# A nanobody against a methyltransferase helix and its neighboring loops

A phenylalanine projects from a helix of this gammaproteobacterial methyltransferase, with a pair of arginines just beyond it. That helix and the nearby loops form the site for a nanobody (VHH). All structures and binding effects described here are computed, not measured.

Target sequence: MADTAAQSTEFQQLAESAQRSAEHIQRNEYRHPAQTLQFFGIKPDMSVLEIWPGHGWYTEILAPFLKEQGKLTLAQFRHNDGSLKDDRSIFWARVSERLAQRIADNAEYFGTPDMIELDPPLFYPQQNEQYDMVLTFRNAHIWNEDGNLFATLQSIFAALKPGGILGMVEHRAARLSDISSSAVEGYLDESYVIEAAELAGFTLMESSELNANPADTKNYPKGVYALPPTLAMGNYNKAEYLKIGESDRMTLKFIKPEQ

Starting nanobody: QVQLVESGGGSVQAGGSLRLSCAASGNTDSLKLMGWFRQGPGKEREGVASIYKEDGFTYYTDSVKGRFTISQDNAKNTIYLQMNSLKPEDTAMYFCAGNENEYYFFGDPNAYYYWGRGTQVTVSS

Predicted complex (target, then binder):
Amino acid sequence: MADTAAQSTEFQQLAESAQRSAEHIQRNEYRHPAQTLQFFGIKPDMSVLEIWPGHGWYTEILAPFLKEQGKLTLAQFRHNDGSLKDDRSIFWARVSERLAQRIADNAEYFGTPDMIELDPPLFYPQQNEQYDMVLTFRNAHIWNEDGNLFATLQSIFAALKPGGILGMVEHRAARLSDISSSAVEGYLDESYVIEAAELAGFTLMESSELNANPADTKNYPKGVYALPPTLAMGNYNKAEYLKIGESDRMTLKFIKPEQ
Amino acid sequence: QVQLVESGGGSVQAGGSLRLSCAASGNTDSLKLMGWFRQGPGKEREGVASIYKEDGFTYYTDSVKGRFTISQDNAKNTIYLQMNSLKPEDTAMYFCAGNENEYYFFGDPNAYYYWGRGTQVTVSS
């Protein structure tokens, strides 16, 4: 039997690593990274794909955990070759380049993760049955907004080995009965996500309320982006948004069936 | 907290140049994005140019591309706006702004936490 207490302690130590900024560590109380990774069942000898790592918030924990016995691969945002026109794509391409450079400059800590790209709905290069686990944190709402949720889930399914795990954390919309009156930017309905993943071939293994936040009222002018860490409303209502912390989130563990 | 103080405004003939400065003081380590906004007569405040402190990446609104240059001197906690080929349409109160977060709301004044008091730029025809 694996010692889950020892592994939980390791994740808690990695979550407090000196390589992490105070800003990133402050989010631990809202994101529960040790418990979240424990819930997904990650092992140190796994081949793991992290999708759209952003500023590397989870990468800072995953990379040192996997570097000795396993393998981390990062699916970055599409790089900016001069063809990107929208602010969101340009911004995330910049963030991806900065993370890649930081990882290269700190290889003692991060090891040497492989880098690929996800330009929804496809990976570049194509990924087929290479991973024990795929992890995605707060990305699926973007795929859905762009009309790519189902097709991206199909690409993830293909990338996983039979018996592989998809771990997902995502901003959770209000109940479906309210969705037509309160469709708010950045939130995604939990039942809808589960149905899309099941249609793509996954089976829901377990869900958790670990990242739930009942204080999130989901009714802000800029949707989820009003909340920390983004605070897209600037000084408007900032104290209230800081009290809320981070959004209410679904935490879903899916399995690709053995065949 | 952070205080932002602009300087370098003034009057200039069309075709001329001005250089604005914005000095940041206080807890400047918290700043990640700085930029320039302007508000012309009867107009809403609009983004002009922004710069990310850590890597120097810049963003410009279309109407100033090729004419204005934003730059920084991190040792002095100062950003600059070099304005060349000025037009009467550039007449505005220019504001320095700062943000503690990195996100792609470059031109949305509501997303910025810190503001200077502004410096007037007047371009005569």
């Amino acid at each position: 039997m694996a010692d889950t207490a020892a592994q939980s302690t390791e994740f808690q130590q990695l979550a407090e690593s000196a390589q992490r900024s105070a800003e990133h560590i402050q989010r631990n109380e809202y994101r529960h990274p040790a418990q979240t990774l424990q819930f997904f069942g990650i092992k140190p000898d796994m081949s793991v794909l992290e999708i759209w790592p952003g500023h590397g918030w989870y990468t800072e924990i995953l990379a040192p955990f996997l570097k000795e016995q396993g393998k981390l691969t990062l699916a970055q945002f599409r790089h900016n070759d001069g063809s990107l026109k929208d602010d969101r794509s340009i911004f995330w391409a910049r963030v991806s380049e900065r993370l890649a450079q930081r990882i290269a400059d700190n290889a003692e800590y991060f090891g040497t993760p492989d880098m690929i790209e996800l330009d929804p709905p496809l990976f570049y290069p194509q990924q087929n049955e290479q991973y024990d686990m795929v992890l995605t944190f707060r990305n699926a709402h973007i795929w859905n907004e762009d009309g790519n949720l189902f097709a991206t889930l199909q690409s993830i399914f293909a990338a996983l080995k039979p018996g592989g795990i998809l771990g997902m954390v995502e901003h959770r919309a209000a109940r479906l009965s309210d969705i037509s009156s309160s469709a708010v930017e950045g939130y995604l309905d939990e039942s809808y996500v589960i149905e899309a993943a099941e249609l793509a071939g996954f089976t829901l293994m377990e869900s958790s309320e670990l990242n739930a936040n009942p204080a999130d009222t989901k009714n802000y002018p800029k949707g989820v982006y009003a909340l920390p860490p983004t605070l897209a409303m600037g000084n408007y209502n900032k104290a209230e948004y800081l009290k809320i912390g981070e959004s209410d989130r679904m935490t879903l563990k899916f399995i690709k069936p053995e065949q | 907290q952070v205080q932002l103080v602009e300087s370098g405004g003034g009057s200039v003939q069309a075709g001329g140049s001005l250089r604005l400065s914005c000095a940041a003081s206080g807890n400047t380590d918290s700043l990640k994005l700085m930029g320039w906004f302007r508000q012309g007569p009867g107009k809403e405040r609009e983004g002009v140019a922004s710069i990310y402190k850590e890597d120097g990446f810049t963003y410009y609104t279309d109407s100033v591309k090729g004419r204005f240059t934003i730059s920084q001197d991190n040792a002095k906690n100062t950003i600059y706006l070099q304005m060349n080929s000025l037009k009467p349409e550039d007449t505005a109160m220019y504001f320095c702004a700062g943000n503690e977060n990195e996100y792609y709301f470059f031109g949305d004044p509501n997303a910025y936490y810190y503001w200077g008091r502004g410096t007037q730029v007047t371009v005569s025809s």

Numbering runs sequentially along each chain, not by an antibody scheme. The nanobody's CDR2 faces the target's Phe91, Arg94 and Arg98, while CDR3 reaches from that helix to the target loop around Ala232. Every change is in the nanobody, and each variant is compared with the parent sequence, the best design so far.

## The helix face

What does D55Q do in CDR2?

Result: Predicted affinity falls sharply. Asp55 forms salt bridges with the target's Arg94 and Arg98, whereas the Gln55 variant cannot be placed reliably on the target. Glutamine is longer and uncharged, and either difference could matter.

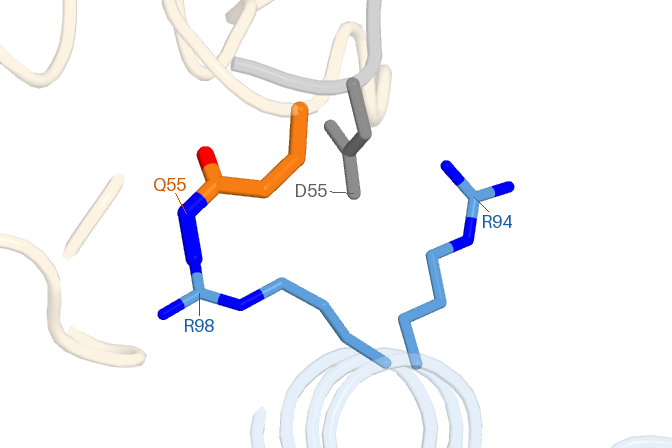
D55Q beside the target's Arg94 and Arg98, with the old side chain gray, the new one orange and target residues blue. Each close-up shows one of several predicted models, with close polar atoms joined by dashes; the discussion ignores those that don't recur across predictions.

How does Y52F/Y104W, spanning CDR2 and CDR3, compare?

Result: Predicted affinity rises, and this becomes the parent sequence. Phe52 lies against the target's Phe91 and Arg94, as tyrosine does. Trp104 keeps tyrosine's contacts with the target's Asp87, Arg88 and Phe91 and also reaches Trp92 and Tyr225. The broader ring plausibly helps, though neither change is tested alone.

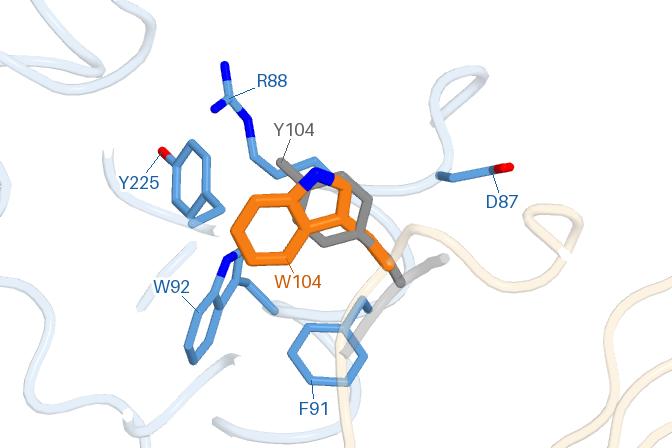
Y104W with the target's Asp87, Arg88, Phe91, Trp92 and Tyr225.

What follows from F52Y/W104Y/Y113H?

Result: Predicted affinity is about level, and the parent sequence stays. Tyr52 keeps the same partners, while Tyr104 gives up the target's Trp92 and Tyr225. His113 retains the target's Gly234 and a backbone hydrogen bond to Asn235 but loses Leu231 and Lys238. These losses do not explain the tie, which cautions against crediting Trp104 too firmly.

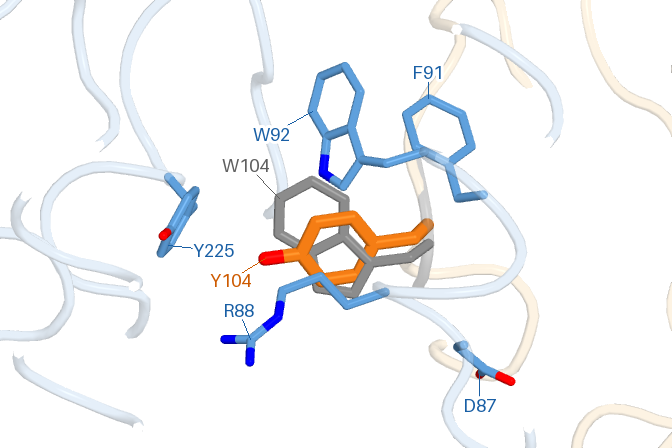
W104Y with the target's Asp87, Arg88, Phe91, Trp92 and Tyr225.

## The CDR3 tip, the arginines and the target loop

What is the effect of F105Y in CDR3?

Result: By the model, the variant is about as likely to bind, and it is not kept. Phe105 only grazes the target's Lys222, and Tyr105 grazes Lys222 and Glu185. Neither ring seems to find much to hold.

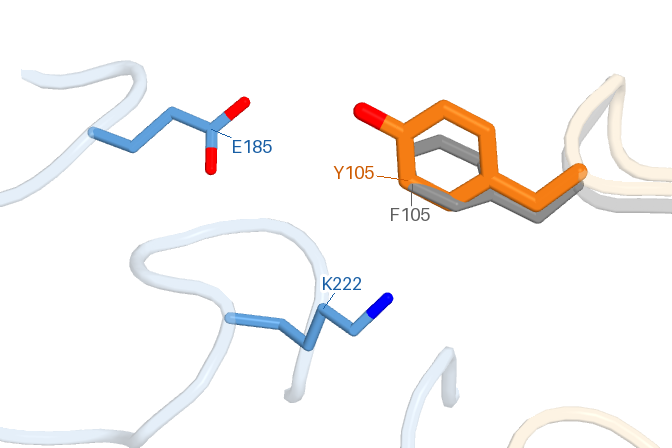
F105Y near the target's Glu185 and Lys222.

How does D55N fare?

Result: The variant is far less likely to bind, by the model. Asp55's salt bridges to the target's Arg94 and Arg98 give way to a complex with no dependable arrangement. Asparagine is nearly the same size as aspartate, so the missing charge is the likely cause.

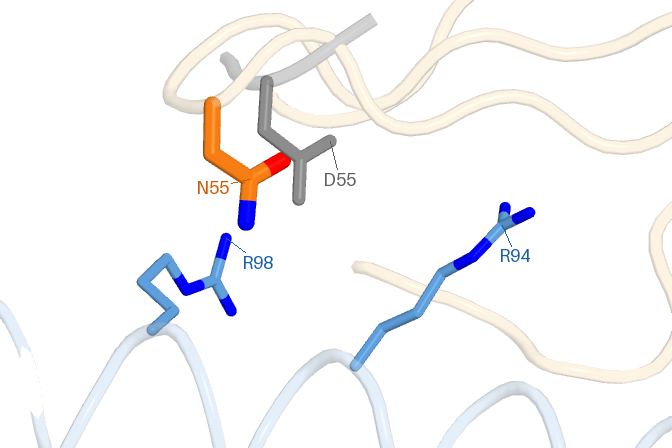
D55N beside the target's Arg94 and Arg98.

What happens with E54D/A111P/Y113D?

Result: Predicted affinity rises, and all three changes carry forward. In CDR2, Glu54 pairs with the target's Arg98, whereas the shorter Asp54 bridges both Arg94 and Arg98. Pro111 rests on the target's Ala232, as alanine does, and may stiffen CDR3. Asp113 trades tyrosine's packing for a salt bridge with the target's Lys238 and keeps the backbone hydrogen bond to Asn235. Better charge pairing may contribute, but the credit cannot be divided.

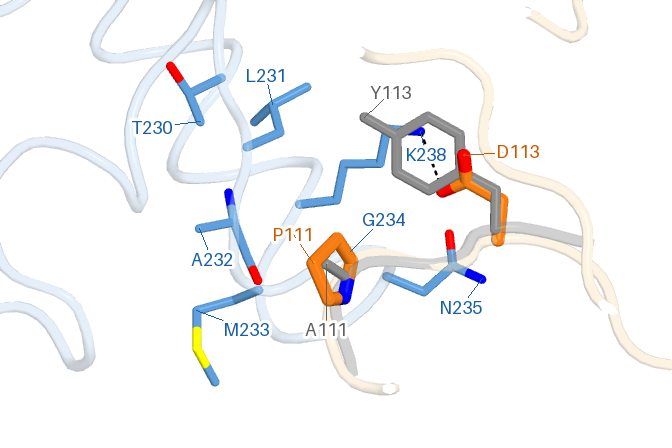
Y113D and A111P along the target's Thr230 to Asn235 and Lys238.

What about D55N/Y103R/D113G?

Result: Predicted affinity falls steeply, and no trustworthy complex emerges. In the parent sequence, Asp55 pairs with the target's arginines, Tyr103 covers its Thr230 and Ala232, and Asp113 pairs with its Lys238. D55N alone could account for the fall, so little is learned about the other changes.

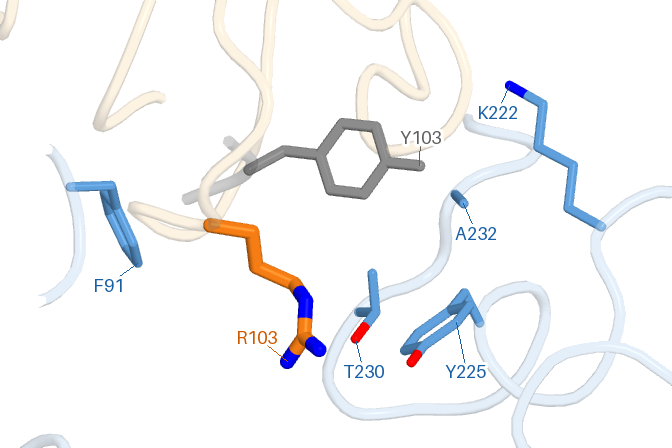
Y103R with the target's Phe91, Lys222, Tyr225, Thr230 and Ala232.

## Charged residues around the site

What does F105K do?

Result: By the model, this variant is more likely to bind, and it becomes the parent sequence. Phe105 here only brushes the target's Asp87, while Lys105 forms a salt bridge with Glu185. The nanobody's Trp104 regains the target's Asp87 but loses Trp92 and Tyr225. A flexible positive side chain apparently suits this spot better than either ring.

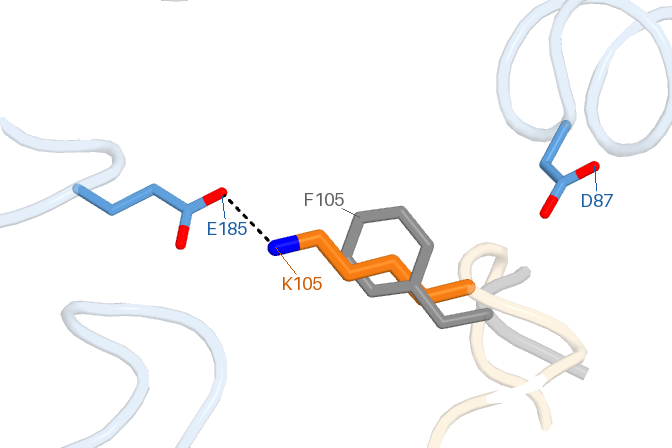
F105K with the target's Asp87 and Glu185.

How does D55N behave in this parent sequence?

Result: Predicted affinity again falls by a large margin. Asn55 hardly reaches the target's Arg94 and Arg98, which Asp55 holds through salt bridges. The nanobody's Glu102 picks up Arg98, but this evidently does not compensate.

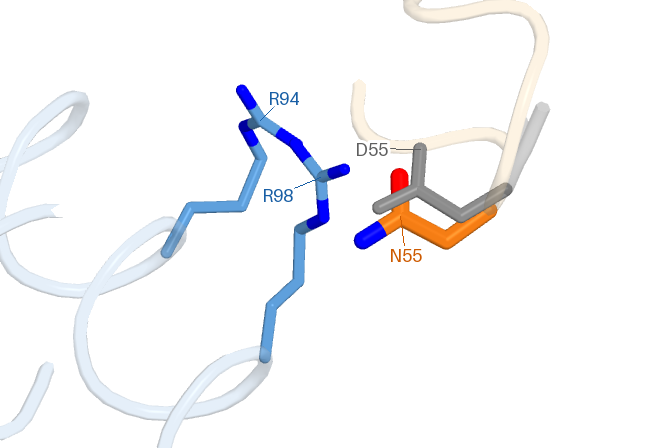
D55N with the target's Arg94 and Arg98.

What comes of N99A, near the base of CDR3?

Result: Predicted affinity rises, and Ala99 is kept. Neither side chain has a lasting contact with the target. Elsewhere, the nanobody's Glu100 gains a salt bridge with the target's Lys238, and its Phe106 gains a backbone hydrogen bond to Asp87. The effect is probably indirect, through the shape of CDR3.

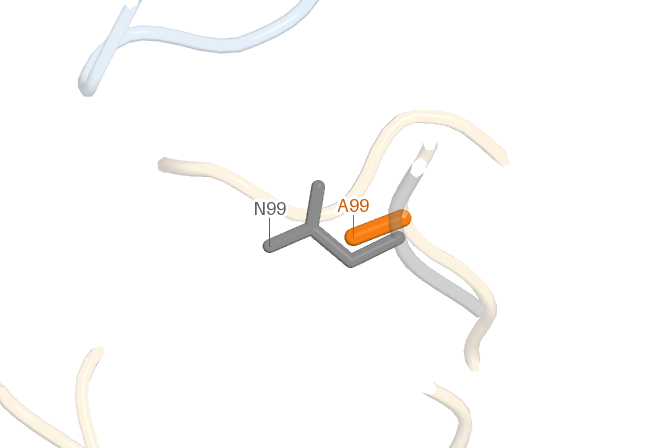
N99A, with no target residue close enough to draw.

## Packing along the helix and loop

How does W104Y/N110G/P111T compare?

Result: Binding is far less likely, by the model. Tyr104 keeps the target's Arg88 and Phe91 but loses Asp87. Gly110 replaces asparagine's packing on the target's Lys222 and Met233, and its backbone bond to Gly234, with a backbone hydrogen bond to Lys222. Thr111 leaves the target's Ala232 and only skims Lys222. Since W104Y is tolerated in an earlier combination, a loosened hold on the target loop is a plausible but unproven cause.

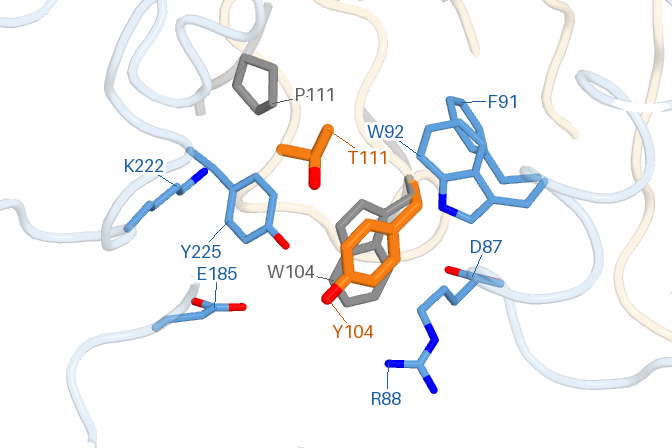
W104Y and P111T with the target's Asp87, Arg88, Phe91, Trp92, Glu185, Lys222 and Tyr225.

What is the effect of F106M/G107L/Y112F in CDR3?

Result: Predicted affinity rises, giving a new parent sequence. Met106 covers the target's Asp87, Ile90 and Phe91, as phenylalanine does, but without the backbone hydrogen bond. Gly107 grazes Asp87, whereas Leu107 has no steady partner, and neither residue at 112 has one. The nanobody's Tyr59 gains the target's Ile90 and its Trp104 regains Tyr225, while the Glu100 salt bridge and Asn110's backbone bond disappear. These mixed shifts do not clearly explain the gain.

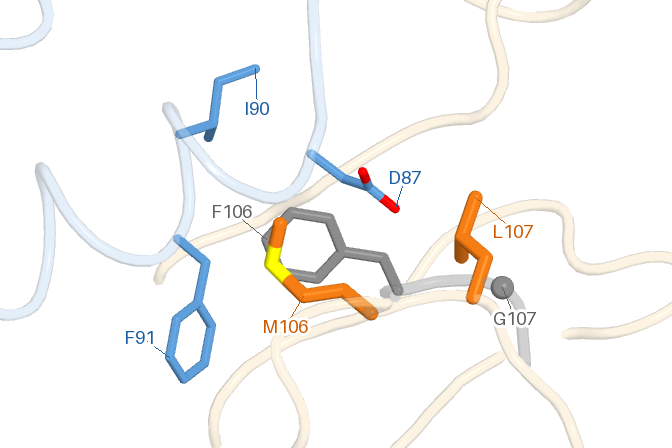
F106M and G107L with the target's Asp87, Ile90 and Phe91.

What happens with N110V/D113N?

Result: Predicted affinity barely moves, so the parent sequence stays. Val110 sits against the target's Lys222 and Met233, as asparagine does. Asn113, like aspartate, hydrogen-bonds to the target's Asn235. Because Asp113 has no salt bridge in this parent sequence, its charge may be dispensable.

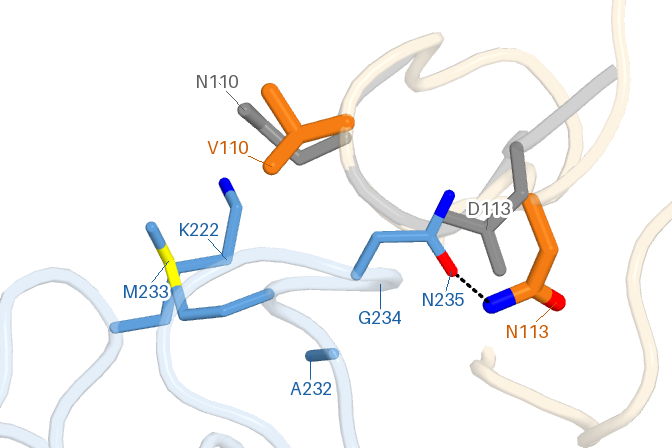
N110V and D113N with the target's Lys222 and Ala232 to Asn235.

How does F52D/F57E/Y103W fare?

Result: A large fall in predicted affinity follows. Asp52 gains salt bridges with the target's Arg94 and Arg98 but gives up Phe91, and the nanobody's Asp54 loses both arginines. Glu57 keeps Arg94 but leaves the target's Ile90. Trp103 has the same target partners as tyrosine: Tyr225, Thr230 and Ala232. The added acids probably compete with existing ones while uncovering nonpolar surface, though no change is isolated.

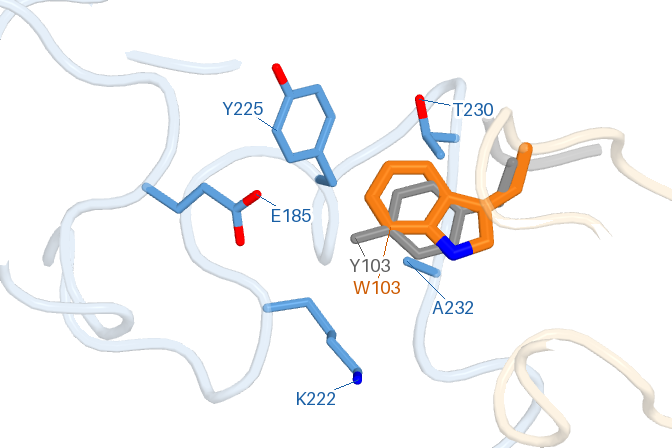
Y103W with the target's Glu185, Lys222, Tyr225, Thr230 and Ala232.

What does F57W do in CDR2?

Result: Predicted affinity falls, and Phe57 stays. Both rings lie against the target's Ile90 and Arg94. With tryptophan, the nanobody's Met106 loses Ile90, although its Tyr59 gains a hydrogen bond to the target's Asp87. The larger ring may disturb its neighbors' packing.

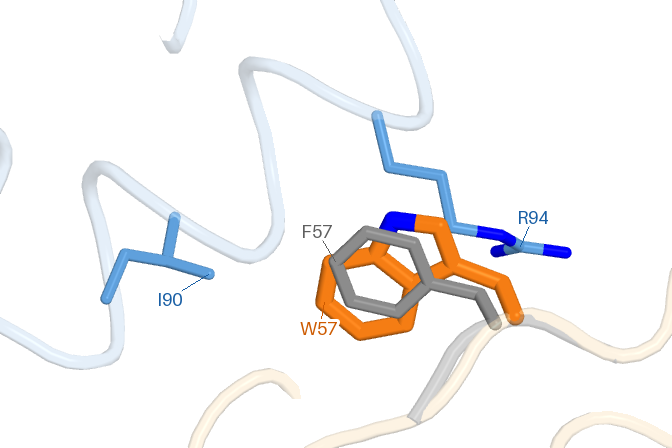
F57W against the target's Ile90 and Arg94.

## What the target asks of a binder

The best design carries Y52F/E54D/N99A/Y104W/F105K/F106M/G107L/A111P/Y112F/Y113D. By the model, it is far more likely to bind than the starting nanobody, and its interface is predicted with confidence.

Final nanobody: QVQLVESGGGSVQAGGSLRLSCAASGNTDSLKLMGWFRQGPGKEREGVASIFKDDGFTYYTDSVKGRFTISQDNAKNTIYLQMNSLKPEDTAMYFCAGAENEYWKMLDPNPFDYWGRGTQVTVSS

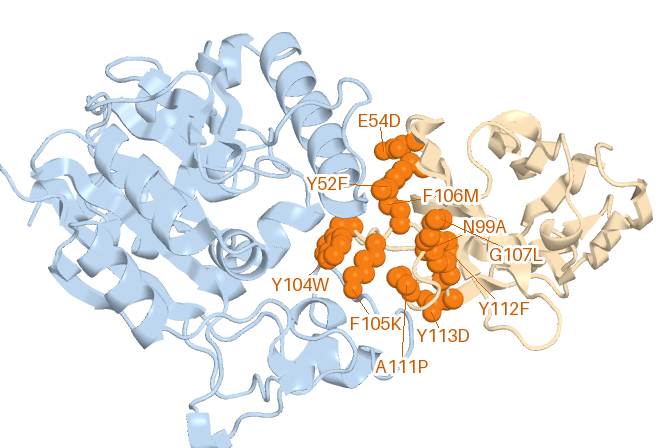
The final complex, with the target pale blue, the nanobody pale orange and side chains that differ from the start as orange spheres.

The predictions favor acidic side chains facing the target's Arg94 and Arg98, most clearly the nanobody's Asp55, accompanied by Asp54 and Glu102. They also favor nonpolar cover over the target's Ile90 and Phe91, supplied by the nanobody's Phe52, Phe57, Trp104 and Met106.

Along the target's loops, the favored design places Tyr103 and Pro111 against Ala232, a hydrogen-bonding side chain at 113 beside Asn235, and Lys105 opposite Glu185. Alanine at the nanobody's position 99 appears to help without any steady contact.

The predictions argue against a neutral amide at nanobody position 55 and tryptophan at 57. Less certainly, because these changes come in combinations, they discourage acids in place of the rings at 52 and 57, and glycine at 110 together with threonine at 111.